# Recognition of a bacterial peptidoglycan-binding protein by a helical minibinder

A tryptophan sits in a loop of the target, a bacterial peptidoglycan-binding protein, and offers its broad indole ring to a partner. In the starting design, a 63-residue minibinder, side chains from all three helices gather around that ring. Every structure and outcome described here is a model's prediction, and none comes from experiment.

Target sequence: MDWRVAKALLTLKDQVNARAPRRSKASDGTIGDAAHASRSSDHNPWISDGRQGVVTAMDITHDPNGGCDANALAEAIRASKDKRVKYIIWNRRIASSAPKDGQPAWAWRPYSGRNPHNHHVHISVGTEKADYDSTAPWAI

Starting binder: SVIARMSQAELDELERQFRELMEQMRRDGVTPQFFRDFRRFREENDLDYEDLDRLEENYRESQ

The tryptophan is target Trp46. The binder's first two helices cover its loop and the target's N-terminus, while helix 3 reaches across the strands bearing target Tyr87 and His122. Each trial mutates the binder and is compared with the reference, the best design so far, which at first is the starting design.

## 1. Arg60→Phe

Binder Arg60, late in helix 3, lies against target Asp42 and hydrogen-bonds to its backbone. Replacing it with phenylalanine is predicted to leave binding about the same, and the reference stands. The ring rests against target Ser40 and Asp42, so new packing may offset the lost hydrogen bond, or neither may contribute much.

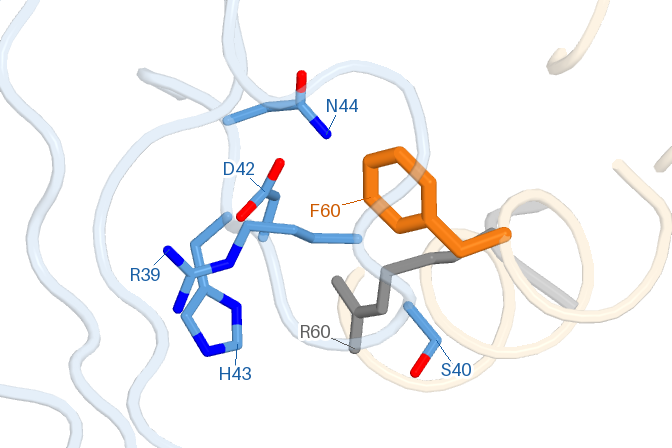
Arg60→Phe near target Ser40 and Asp42, with the old side chain in gray, the new one in orange and target residues in blue. Dashes in these pictures mark polar contacts in a single prediction; the text goes by what most predictions agree on, which may be fewer bonds.

## 2. Asp48→Glu and Asp53→Thr

Binder Asp48, in a loop, forms a salt bridge with target Lys100, while binder Asp53, in helix 3, hydrogen-bonds to target Tyr87 and His122. Changing them to glutamate and threonine is predicted to weaken binding greatly, and neither is kept. The variant cannot be placed reliably. A longer acid may misalign the salt bridge, or threonine may fit its site poorly.

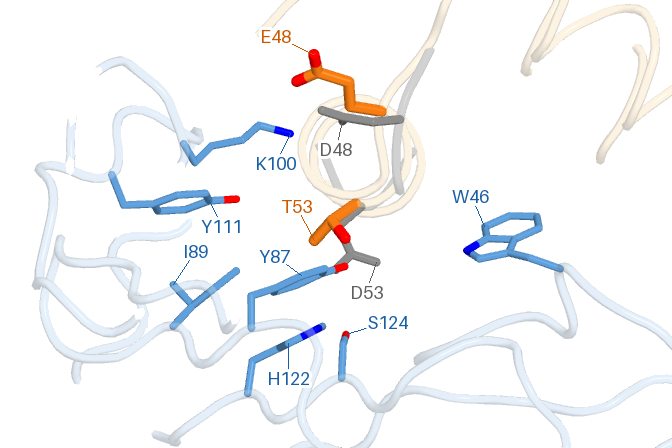
Asp48→Glu and Asp53→Thr laid onto the reference pose, with target Tyr87, Lys100 and His122.

## 3. Glu61→Gln

Glutamine removes the charge of binder Glu61, a helix 3 residue that only grazes target Arg114. The mutation is predicted to weaken binding and is set aside. No dependable bound structure emerges, and so faint a contact explains little, although longer-range attraction to the arginine may matter.

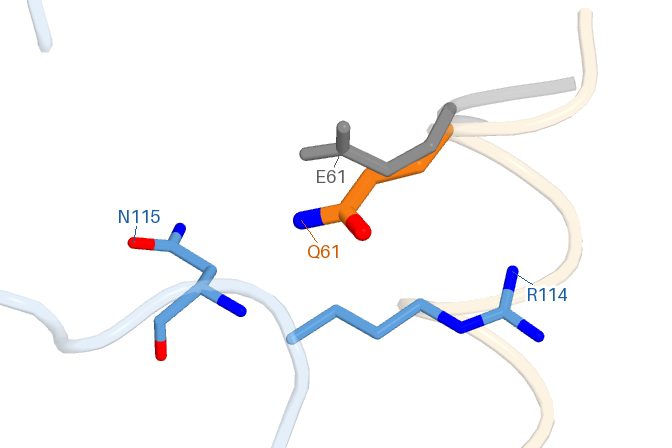
Glu61→Gln beside target Arg114 and Asn115.

## 4. Phe38→His and Glu56→His

Histidine replaces binder Phe38 in helix 2 and Glu56 in helix 3. Both original residues touch target Trp46, and the glutamate also hydrogen-bonds to target His43 and Asn44. Predicted binding weakens, so the reference is retained. The variant's position is uncertain. A more polar ring beside the tryptophan could be responsible, as could disrupted hydrogen bonding.

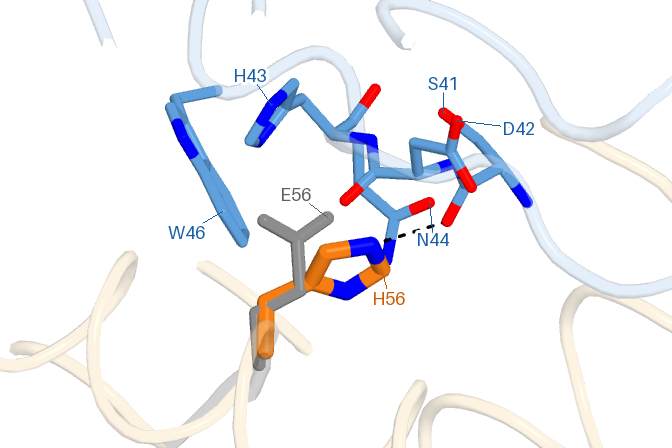
Glu56→His with target His43, Asn44 and Trp46.

## 5. Glu56→Gln

Here binder Glu56 alone changes, presenting an amide in place of an acid to target His43, Asn44 and Trp46. Binding is predicted to be essentially unchanged, and glutamate stays. Glutamine keeps only a hydrogen bond to target Asn44, while binder Glu61 settles against target Arg114. The charge at position 56 therefore seems dispensable when shape and polarity are preserved.

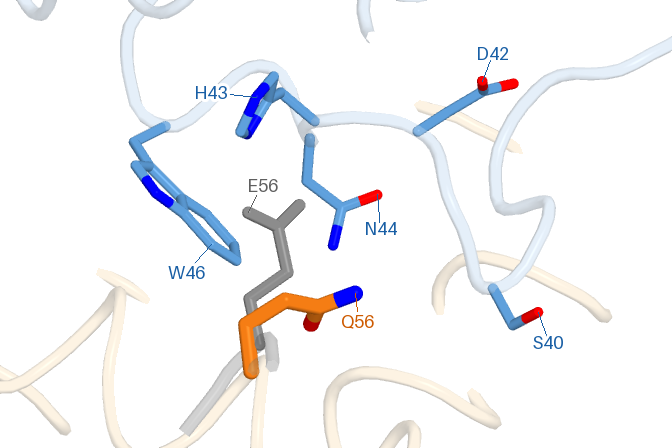
Glu56→Gln with target His43, Asn44 and Trp46.

## 6. Phe35→Met

Binder Phe35, in helix 2, nestles among target Met1, Trp46, Ile47, Ser48 and Gly53. Methionine in its place is predicted to weaken binding sharply and is not adopted. The new contacts cannot be assigned with confidence, but a flexible chain probably fills this site less well than a flat, rigid ring.

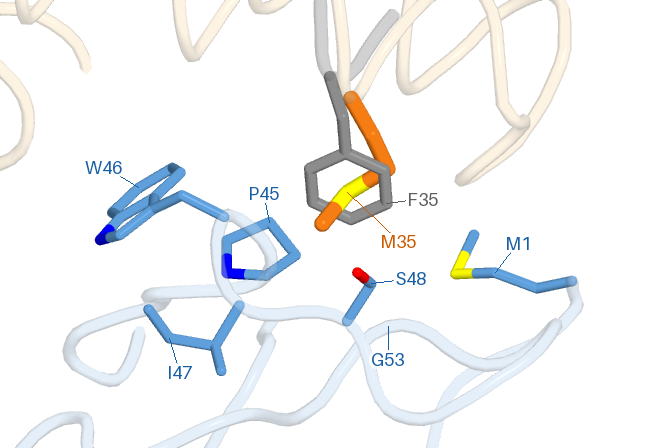
Phe35→Met among target Met1, Trp46, Ile47, Ser48 and Gly53.

## 7. Phe35→Leu

Leucine now replaces the same binder ring, between target Met1 and the Trp46 loop. Predicted binding is again far weaker, and phenylalanine remains. This variant also lacks a reliable placement. With both aliphatic replacements faring poorly, the site appears to need aromatic size and shape as well as hydrophobicity.

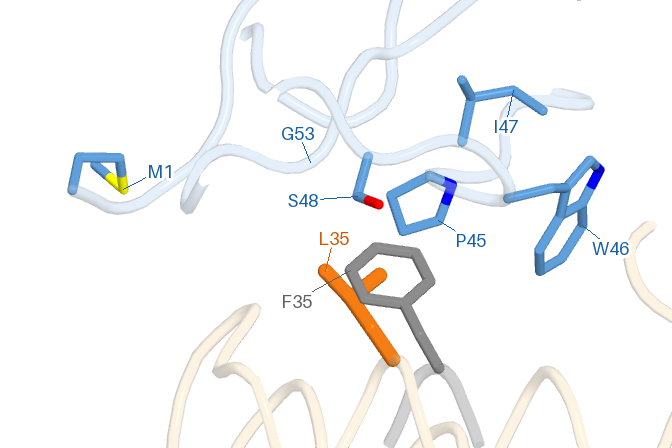
Phe35→Leu among target Met1, Trp46, Ile47, Ser48 and Gly53.

## 8. Asp53→Phe

Binder Asp53, the hydrogen-bond partner of target Tyr87 and His122, becomes phenylalanine. The mutation is predicted to strengthen binding greatly, and this variant becomes the reference.

The ring lies against target Ile89, Tyr111, His117 and His122. This largely aromatic and aliphatic lining probably suits a phenyl group better than a carboxylate, which is costly to strip of water. Elsewhere, the backbone of binder Ser1 gains a hydrogen bond to target Asp101, binder Glu57 bonds to the backbone of target Arg114, and binder Glu61 meets that same arginine. Binder Tyr49 loses its backbone hydrogen bond to target Tyr87.

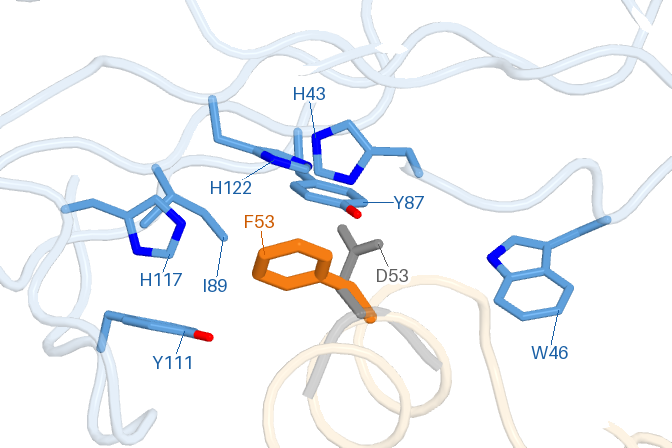
Asp53→Phe with target Tyr87, Ile89, Tyr111, His117 and His122.

## 9. Phe53→Ser and Glu61→Pro

Serine replaces binder Phe53, which touches target Ile89, Tyr111, His117 and His122, and proline replaces binder Glu61, beside target Arg114. A large weakening of binding is predicted, and both are discarded. The complex is poorly defined. Serine presumably leaves the ring's space empty, while proline may distort the end of helix 3.

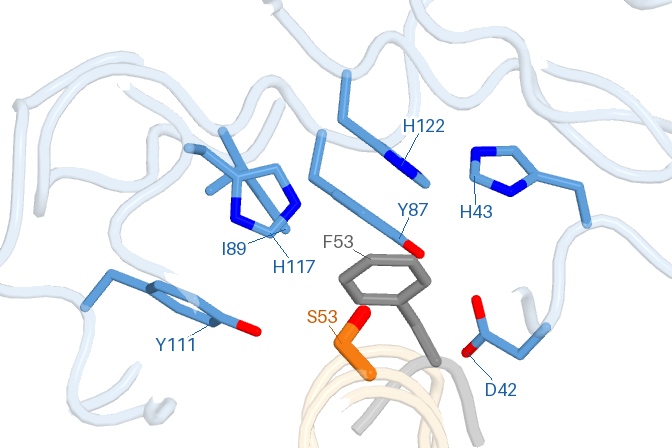
Phe53→Ser with target Ile89, Tyr111, His117 and His122.

## 10. Val30→Leu and Glu56→Phe

Binder Val30, in a loop, touches target Met1, Trp3 and Pro45 and shares a backbone hydrogen bond with that methionine. Binder Glu56 bonds to target Asn44 and touches Trp46. Leucine and phenylalanine at these positions are predicted to weaken binding severely, leaving the reference in place. No trustworthy arrangement results. Phenylalanine cannot reproduce the glutamate's hydrogen bonds, though crowding by leucine may also contribute.

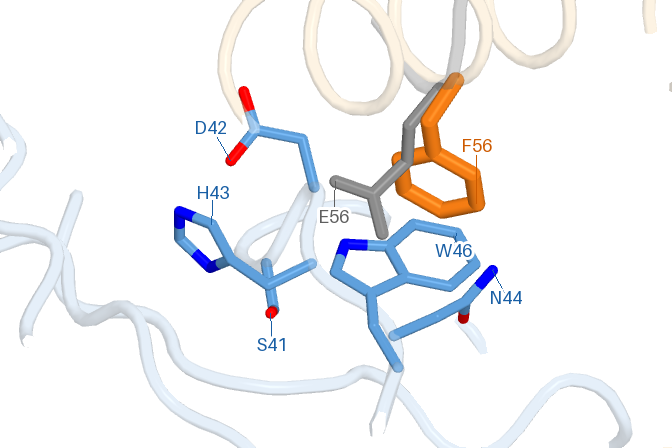
Glu56→Phe with target His43, Asn44 and Trp46.

## 11. Pro32→Tyr and Leu52→Trp

Large aromatics replace binder Pro32, which meets target Met1 from helix 2, and binder Leu52, which brushes target Trp46 from helix 3. Modelled binding weakens greatly, and the pair is dropped. Without a reliable structure the cause remains open: either ring may be too bulky, or proline may help shape the start of its helix.

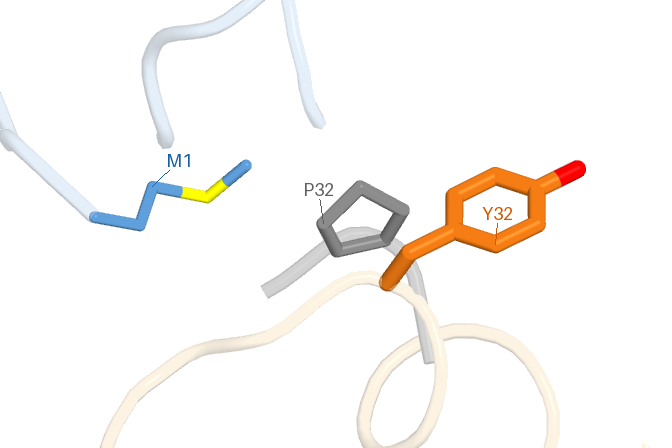
Pro32→Tyr beside target Met1.

## 12. Ser1→Val

Valine replaces the binder's N-terminal Ser1, whose backbone hydrogen-bonds to target Asp101. This is predicted to weaken binding, so serine is retained. Valine makes only glancing contact with target Lys100 and Asp101, and the hydrogen bond disappears. A branched nonpolar group may sit poorly beside this charged loop.

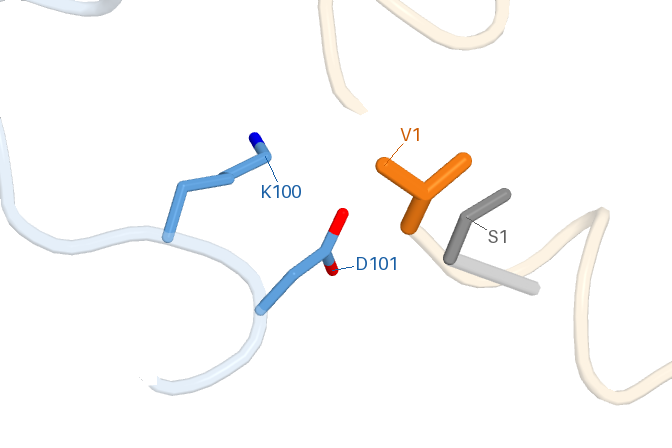
Ser1→Val beside target Lys100 and Asp101.

## 13. Arg54→Asp and Glu57→Met

In helix 3, binder Arg54 leans on target Tyr111, while binder Glu57 hydrogen-bonds to that tyrosine and the backbone of target Arg114 and touches target Asn115. With aspartate and methionine substituted, predicted binding is much weaker, and the reference holds. The new contacts are uncertain. Lost packing on the tyrosine and lost hydrogen bonds are both plausible causes.

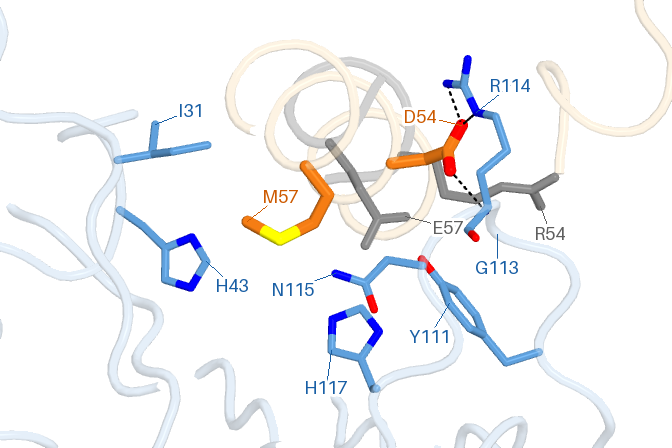
Arg54→Asp and Glu57→Met with target Tyr111, Arg114 and Asn115.

## 14. Val30→Pro and Phe38→Leu

Proline replaces binder Val30, next to target Met1, Trp3 and Pro45, and leucine replaces binder Phe38, against target Trp46. Together they are predicted to strengthen binding greatly, and both enter the reference.

Each new side chain keeps its predecessor's neighbors, although the backbone hydrogen bond to target Met1 is lost. Binder Phe35, Tyr49 and Leu52 gain packing with target Pro45, Ile47 and Trp46, respectively. Binder Phe35 leaves target Met1, and binder Phe53 leaves target Tyr111. Proline may stiffen the loop, and the smaller leucine may let the helices close around the tryptophan, but their contributions cannot be separated.

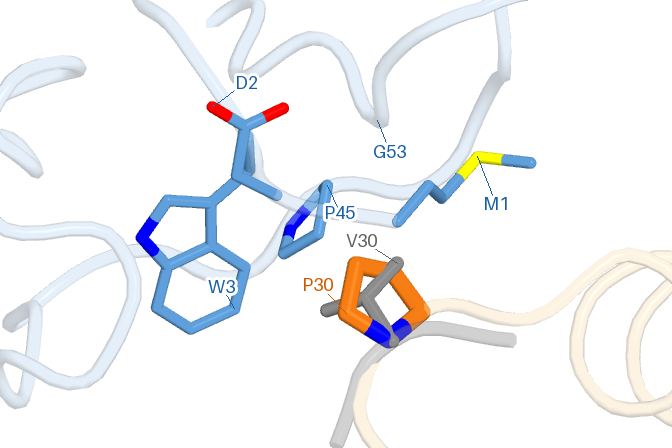
Val30→Pro with target Met1, Trp3 and Pro45.

## 15. Phe18→Val

Binder Phe18, which reaches target Trp46 from helix 1, is shortened to valine. The prediction is weaker binding, and the mutation is not carried forward. Valine has no persistent contact with the target, probably because it is too short. Other contacts shift: binder Asp51 gains a salt bridge with target Lys100, for example, while binder Arg54 leaves target Tyr111 and Gly113.

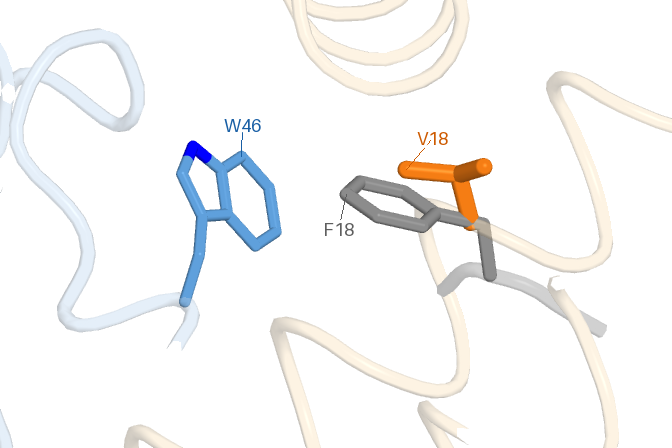
Phe18→Val beside target Trp46.

## 16. Phe34→Tyr and Leu38→Ile

In helix 2, binder Phe34 only skims target Pro45 and Trp46, while binder Leu38 rests on that tryptophan. Changing them to tyrosine and isoleucine is predicted to strengthen binding, and both are kept.

The tyrosine lies against target Pro45 and hydrogen-bonds to its backbone, while isoleucine maintains the tryptophan contact. Target Met1 gains a backbone hydrogen bond with binder Pro30 and packing with binder Phe35. Binder Pro30 and Tyr49 lose contact with target Pro45 and Ile47, respectively. The added hydroxyl is a plausible source of the gain, but isoleucine's different branching may share in it.

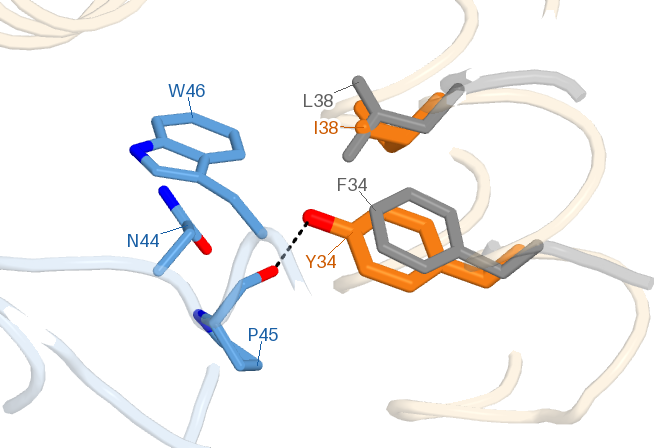
Phe34→Tyr and Leu38→Ile with target Asn44, Pro45 and Trp46.

## The resulting design

The design from trial 16 is the best of the series and is predicted to bind far more strongly than the start, with a confidently modelled interface. It carries Val30→Pro, Phe34→Tyr, Phe38→Ile and Asp53→Phe.

Final binder: SVIARMSQAELDELERQFRELMEQMRRDGPTPQYFRDIRRFREENDLDYEDLFRLEENYRESQ

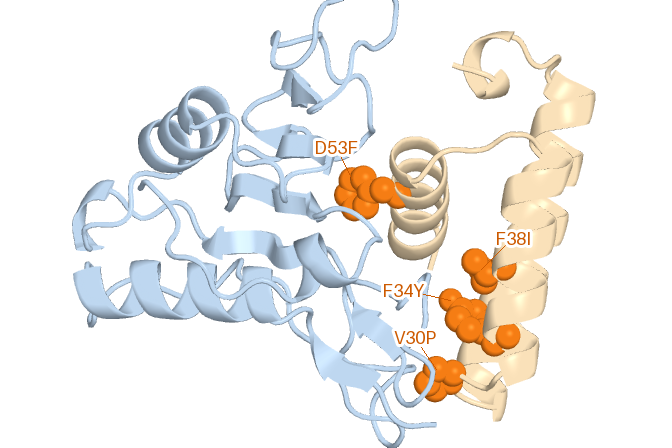
The whole complex, with the target in pale blue, the binder in pale orange and binder Pro30, Tyr34, Ile38 and Phe53 as orange spheres.

## What this target wants from a binder

The predictions favor a hydrophobic collar around target Trp46, with phenylalanine at binder positions 18 and 35, supported by binder Met22, Tyr49 and Leu52. They also favor phenylalanine at position 53, against target Tyr87, Ile89, His117 and His122, the clearest gain from a single mutation. Proline at 30, tyrosine at 34 and a branched aliphatic residue at 38 suit the site, although the evidence for each comes from paired mutations.

Polar contacts border this core. Binder position 56 accepts an acid or an amide that bonds to target Asn44, while serine is preferred to valine at 1, and glutamate to glutamine at 61. Binder Asp48 and Glu50 pair with target Lys100, and binder Arg54 and Glu57 engage target Tyr111, though none of these is tested alone. Position 60 tolerates arginine or phenylalanine.

The predictions argue against trading the rings at 18 and 35 for smaller aliphatic groups. Less certainly, since these changes come in pairs, they disfavor serine or threonine at 53, rings at 56, bulky aromatics at 32 and 52, and replacing binder Arg54 and Glu57 together.